# Minibinder design against a Chloroflexota cyclase

The binder covered a set of neighbouring strands and adjoining loops on a cyclase from Chloroflexota, a surface mixing aromatic, aliphatic and charged side chains. The target sequence may represent one domain of the protein.

Target sequence: MDMYVIARLKSSYENWEDFFNSDPLSRSNFCDAEKTKTGKIGERSAFIALFDVDERKLSEHLSNNIFEEAYEPYVEAHEIYGLNPTFRLN

Starting design, a helical minibinder of 83 residues: MSLSEEERAALIRIAGKIFMEAENEEQQDVALEMLELIKIAKNAELVYELISKRKSSEELKKMSVEELAELVSKVIEEVRARQ

A model of the two together, with the target as the first chain:
């Protein structure tokens, strides 16, 4: 399942990007890490596209105190959206 | 007055599709600009209205990433022109 995340950041996007790219918790455990894309929405906001996500492993990742503690200096909040192939404007 | 949670999610999905399927940096930048613009509720409402007037959900599904980025770019320009 492909997913995207909007991260509200505590510091600069560039500081977050360096941390994210160091991949300290090994994203390959729950998704295709090579396909992952990031983009700067703004100085305090990042967009993350995750490919081939294992929903069960992602849920374990998000529930893990180690992951929460690692992101805490950089991220205020994550908003998680599943990429449904269907657009709905009505 | 404000968009529902589901209507806002639809806008984020359009931007997300453009970003994930982008063939070049220009298309990625359009998606990111859309995401920045819709952080403000009034802008999100206007973006939603302008896209809905131009394309149905079924038409959006058939559009290439190039066509979606062009549509969104025009919508962004219109929103900014009204400010």
């Amino acid at each position: 399942m492909d997913m995207y995340v909007i991260a509200r950041l505590k510091s600069s996007y560039e500081n977050w990007e360096d941390f994210f790219n160091s991949d300290p918790l090994s994203r390959s455990n729950f998704c295709d890490a090579e396909k992952t894309k990031t983009g700067k929405i703004g100085e305090r906001s990042a967009f993350i596209a995750l490919f081939d996500v294992d929903e069960r492993k992602l849920s374990e990742h998000l529930s893990n105190n180690i992951f929460e503690e690692a992101y805490e200096p950089y991220v205020e909040a994550h908003e998680i959206y599943g990429l449904n192939p269907t657009f709905r404007l009505n | 007055m404000s968009l529902s949670e589901e209507e806002r999610a639809a806008l984020i999905r359009i931007a997300g599709k453009i970003f994930m399927e982008a063939e070049n940096e220009e298309q990625q930048d359009v998606a990111l600009e859309m995401l920045e613009l819709i952080k403000i509720a009034k802008n999100a409402e206007l973006v939603y209205e302008l896209i809905s007037k131009r394309k149905s959900s079924e038409e959006l599904k058939k559009m290439s990433v190039e066509e979606l980025a062009e549509l969104v770019s025009k919508v962004i320009e219109e929103v900014r022109a009204r400010q």

All structures and outcomes here were computed, and none was confirmed by experiment. Each variant was built from and compared with the parent, the best design up to that point. Changes always refer to binder residues.

## 1. K39Q/K61E

K39Q/K61E improved the modelled interface and became the parent. In helix 2, K39 had only grazed target I41 and S45. Glutamine, which can donate and accept hydrogen bonds, bonded to target R8, S45 and the I41 backbone, and packed against I41. In helix 4, E61 reached target F87, where lysine had no steady partner. The binder's R8 also gained a salt bridge to target E79, although it lay near the target's like-charged R8.

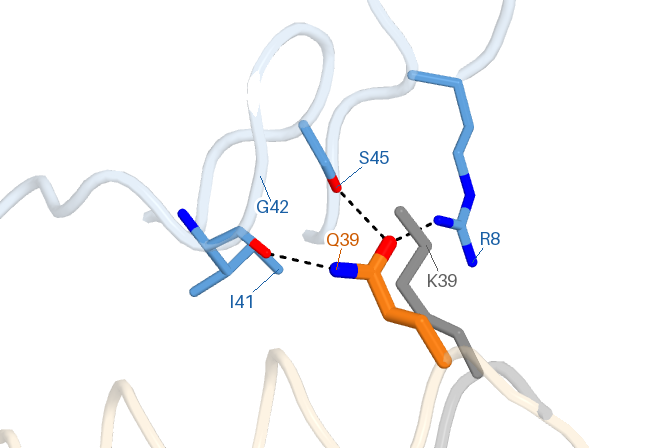
K39Q beside target R8, I41, G42 and S45, with the old side chain gray, the new one orange and target residues blue. These views use one predicted model apiece and draw its polar contacts as dashes; the text follows the consensus of the predictions, so the two can differ.

## 2. I12A/R13K/Y48E

The calculation disfavored I12A/R13K/Y48E. In helix 1, A12 kept target Y4 and Y81 but no longer reached F47, while K13 gave up arginine's contacts with target F87 and the G82 backbone. In helix 3, E48 lost tyrosine's packing against target L89. Reduced nonpolar contact was a plausible cause, though the salt bridge to target E79 also disappeared.

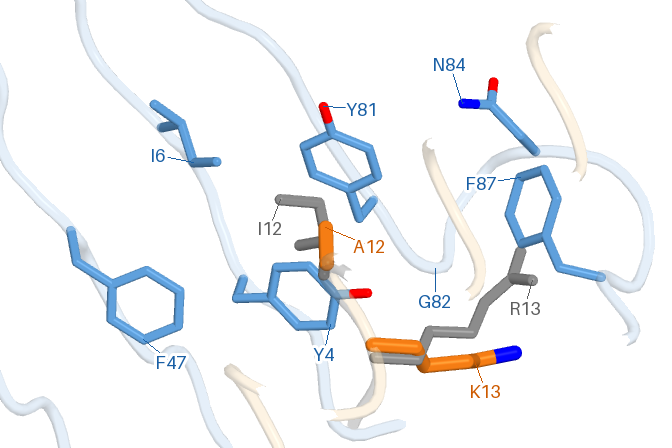
R13K and I12A with target Y4, F47, Y81, G82 and F87.

## 3. R13Q/M20T/K62N

Predicted binding was stronger with R13Q/M20T/K62N, which was carried forward. At the helix 1 position where methionine had touched target D2, Y4, K37, A49 and F51, the smaller T20 touched only F51. Q13 kept only target Y4, and position 62 had no steady contact before or after. These sparser contacts did not explain the gain.

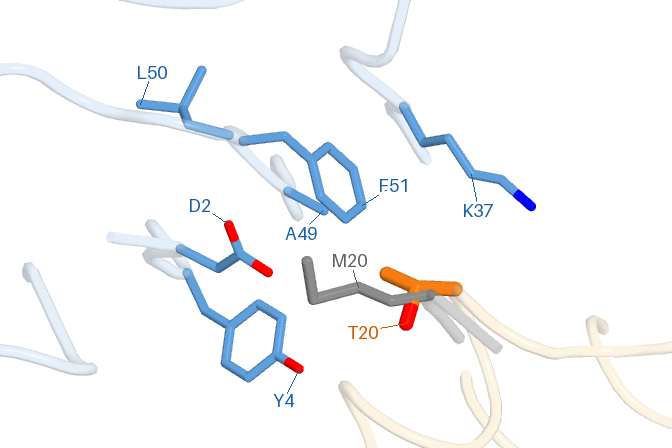
M20T with target D2, Y4, K37, A49 and F51.

## 4. T20F/L35Y

T20F/L35Y was predicted to impair binding. F20 left target F51 and spread across Y4, K37, T38 and F47 to A49, while binder F19 lost its contacts with target K37. In helix 2, Y35 kept target I41 but traded F47 for I6. The added rings may have crowded the interface despite touching more of it.

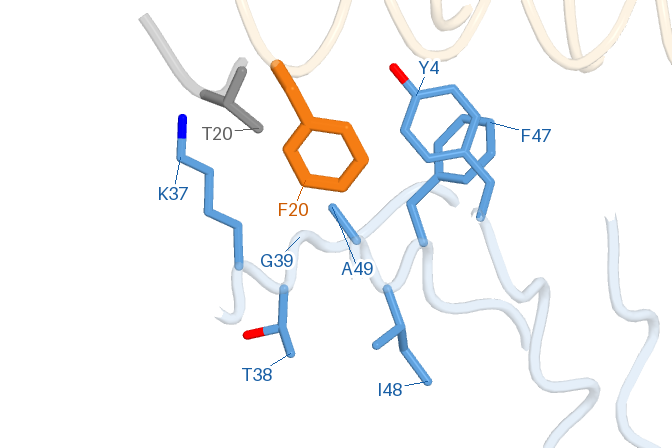
T20F with target Y4, K37, T38, F47 and A49.

## 5. E5M/L35H

With E5M/L35H, the modelled interface deteriorated sharply. Position 5 had no steady target contact in either form. H35 lay against target I41 and F47 as leucine had, and binder F19 lost its backbone hydrogen bond to target K37. A polar ring was probably a poor match for these two hydrophobic neighbours.

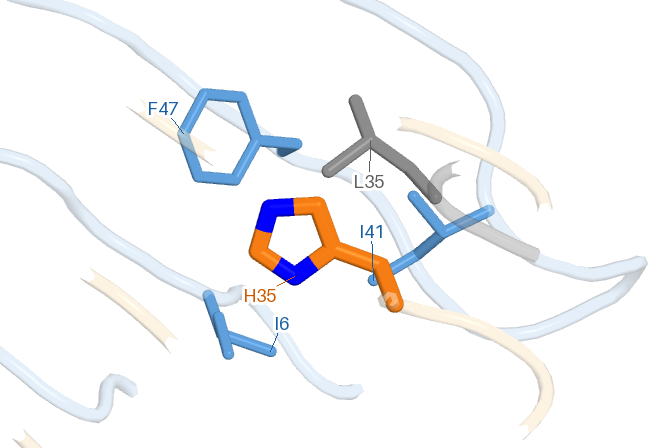
L35H with target I6, I41 and F47.

## 6. A10F/D29Q/A41P

A10F/D29Q/A41P left predicted binding about the same, so the parent stayed. In helix 1, F10 reached target L89, whereas alanine had no steady contact. Binder positions 29 and 41 stayed clear of the target. The new packing may have been offset by another change, such as the proline, which tends to disturb helices.

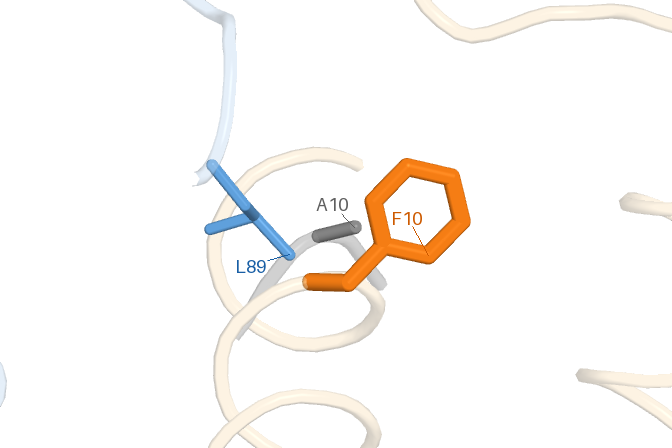
A10F with target L89.

## 7. M1S/A10F

The calculation favored M1S/A10F, making it the new parent. This time F10 packed against target F87, adding an aromatic contact beyond alanine's reach. Neither M1 nor S1 touched the target steadily. F10 was thus the likelier contributor, although it was never tested alone.

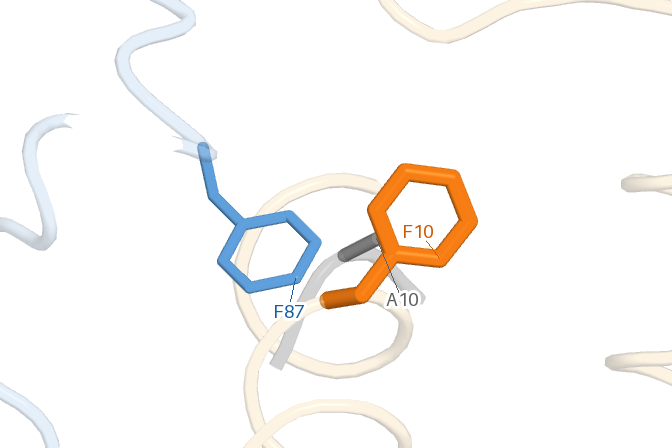
A10F with target F87.

## 8. E36F/E61V

E36F/E61V made no appreciable difference to the modelled interface and was not kept. In helix 2, F36 rested on target I41 just as glutamate had. V61 lost the contact that E61 made with target L89 in this parent. Greater hydrophobicity at these positions brought neither a new partner.

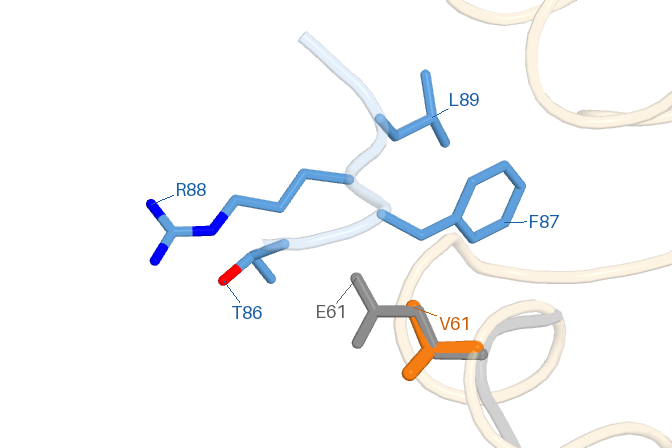
E61V with target T86, F87, R88 and L89.

## 9. I14M/F19E

Predicted binding was far weaker for I14M/F19E, and the binder could not be placed with confidence. In the parent, I14 had no steady target contact, while F19 in helix 1 packed against target K37, T38 and F47. Replacing that ring with a carboxylate, which is costly to bury, was the more likely cause.

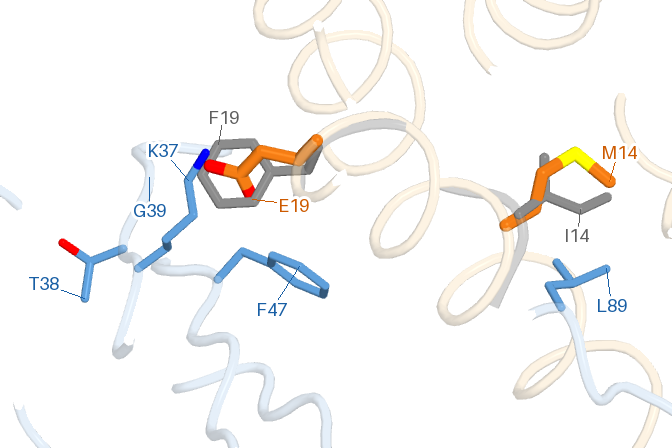
F19E and I14M laid onto the earlier design's pose, with target K37, T38, G39, F47 and L89.

## 10. I12L/L32K/E61K

The modelled interface deteriorated with I12L/L32K/E61K. L12 kept target Y81 but lost Y4. In helix 2, L32 had packed against target G39 and I41, whereas K32 only brushed them and K40, perhaps because its charge suited neither the nonpolar patch nor the nearby lysine. K61 moved from target L89 to F87 and hydrogen-bonded to the T86 backbone.

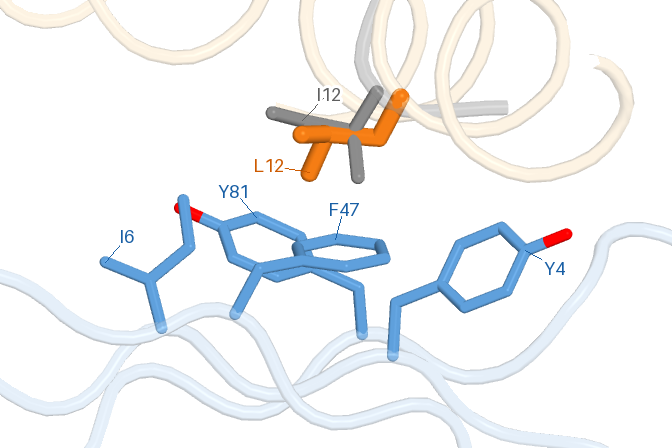
I12L with target Y4, I6, F47 and Y81.

## 11. L35M/Q39R

The calculation rated L35M/Q39R about level with the parent, which was retained. Flexible, nonpolar M35 preserved leucine's packing against target I41 and F47. R39 lost glutamine's hydrogen bonds and made only glancing contact with target I41 and S45. Those bonds were apparently dispensable, at least alongside M35.

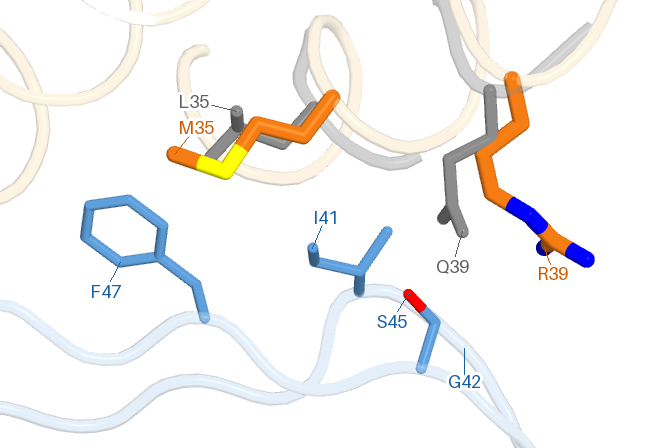
L35M and Q39R with target I41, G42, S45 and F47.

## 12. I14Y/L35F

I14Y/L35F was disfavored by the calculation. Position 14 still had no steady partner. F35 kept target I41 and F47 and added I6, while binder F19 lost its packing against target K37. Taken with the tyrosine, histidine and methionine variants, this suggested that position 35 suited a nonpolar chain better than a rigid ring.

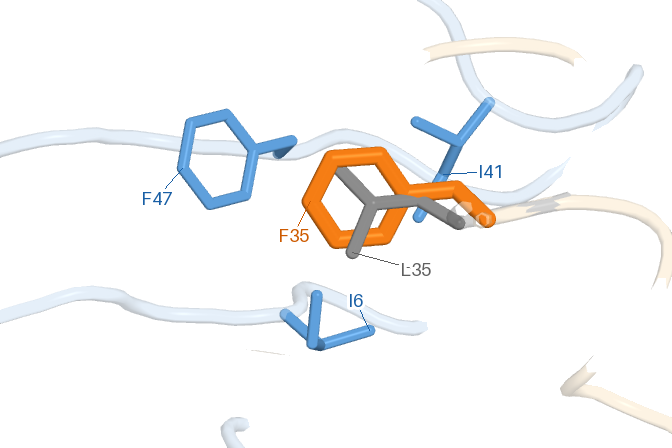
L35F with target I6, I41 and F47.

## 13. I12V/G16A

Predicted binding was essentially unchanged by I12V/G16A, and the parent stood. V12 kept target Y81 but lost Y4. One helical turn away, A16 packed against target Y4 and F47, which glycine had scarcely reached. The methyl group gained at one position may have made up for the one lost at the other.

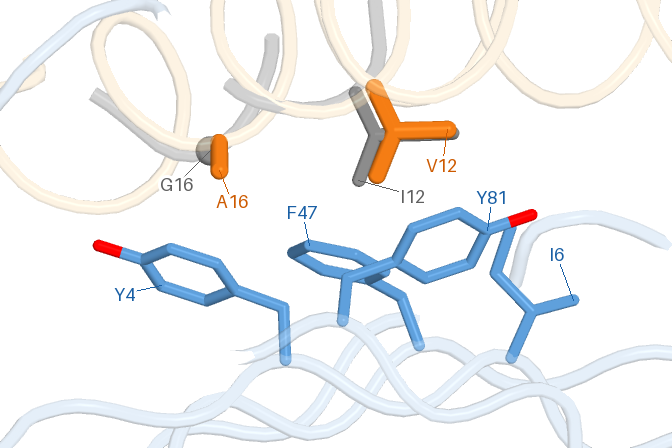
I12V and G16A with target Y4, I6, F47 and Y81.

## 14. K17E/E36I

K17E/E36I weakened predicted binding. In helix 1, E17 kept lysine's backbone-mediated hydrogen bond with target Y4, and I36 touched target I41 as glutamate had. The contacts offered no explanation, though both changes altered the binder's surface charge.

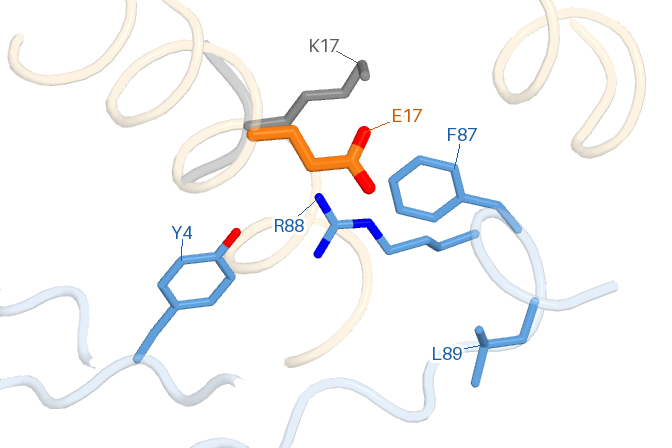
K17E with target Y4, F87, R88 and L89.

## 15. I12F/K17W

I12F/K17W was predicted to impair binding severely. F12 kept target Y81 but exchanged Y4 for I6. W17 lost the hydrogen bond with target Y4 and only skimmed Y4 and L89, while binder Q13 lost its contact with target F87. The two bulky rings may have kept helix 1 from seating against Y4.

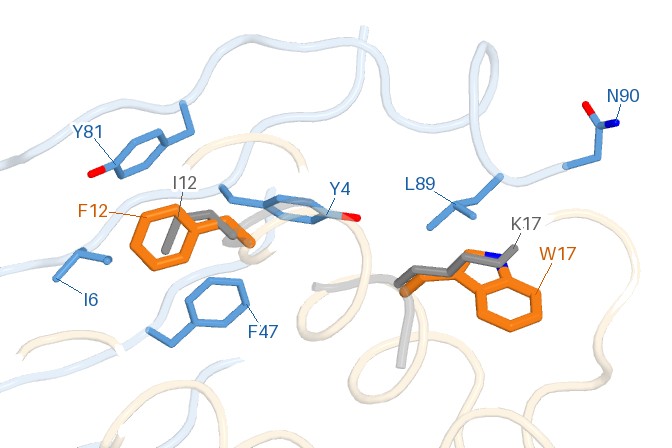
I12F and K17W with target Y4, I6, F47, Y81 and L89.

## 16. I12D/F19Y

The calculation strongly disfavored I12D/F19Y, and the binder shifted on the target. D12 lost isoleucine's packing against target Y4 and Y81. Y19 left target K37, T38 and F47 for D2, F51 and L83, hydrogen-bonding to D2. Binder R8 lost target E79 and Y81, and a new salt bridge from binder D29 to target K37 did not compensate. Added polarity at two hydrophobic positions probably undermined the original pose.

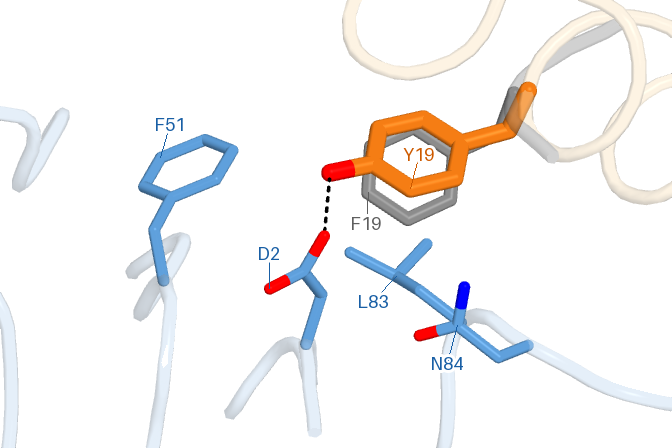
F19Y with the old binder laid onto the new pose, beside target D2, F51, L83 and N84.

## 17. F10Y/E36P

Predicted binding was weaker with F10Y/E36P. Y10 packed against target L89 in place of F87, and P36 kept glutamate's contact with target I41. Either the loss of the aromatic pairing or proline's strain on helix 2 could have been responsible.

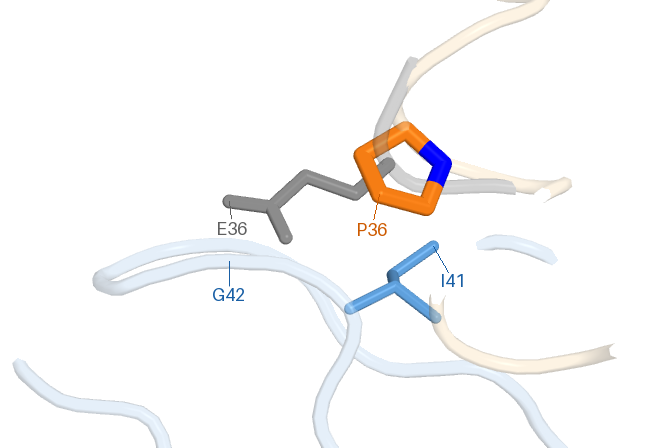
E36P with target I41 and G42.

## Final design

The best design was variant 7, which carried M1S/A10F/R13Q/M20T/K39Q/K61E/K62N. Its interface was modelled with confidence, and its predicted binding was far stronger than that of the starting design.

Final sequence: SSLSEEERAFLIQIAGKIFTEAENEEQQDVALEMLELIQIAKNAELVYELISKRKSSEELENMSVEELAELVSKVIEEVRARQ

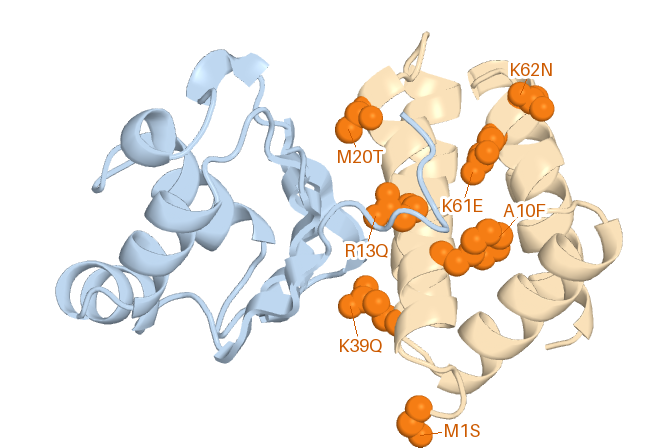
The final complex, with the target pale blue, the binder pale orange and side chains that differ from the start as orange spheres.

## What the target wants from a binder

The predictions favored a hydrophobic core supplied by binder helices 1 and 2, although every variant combined changes, so single-position preferences remained inferences. Binder F19 covered target K37, T38 and F47. Position 12 suited a branched nonpolar residue against target Y81: isoleucine, or valine together with A16. Binder L32 lay on target G39 and I41, and position 35 suited leucine or methionine against target I41 and F47.

Around this core, the favored design placed F10 on target F87, a small T20 on target F51 and E61 on target L89. Its polar contacts joined binder R8 to target E79 and Y81, Q13 to the target G82 backbone, and K17 to target Y4. Binder Q39 bonded to target S45 and the I41 backbone, though arginine was tolerated there alongside M35.

The predictions argued against charge at binder positions 12, 19 and 32, and against rings at 12, 20 and 35. Variants with alanine or leucine at 12, tyrosine at 19, proline at 36 or a replacement for K17 were also disfavored.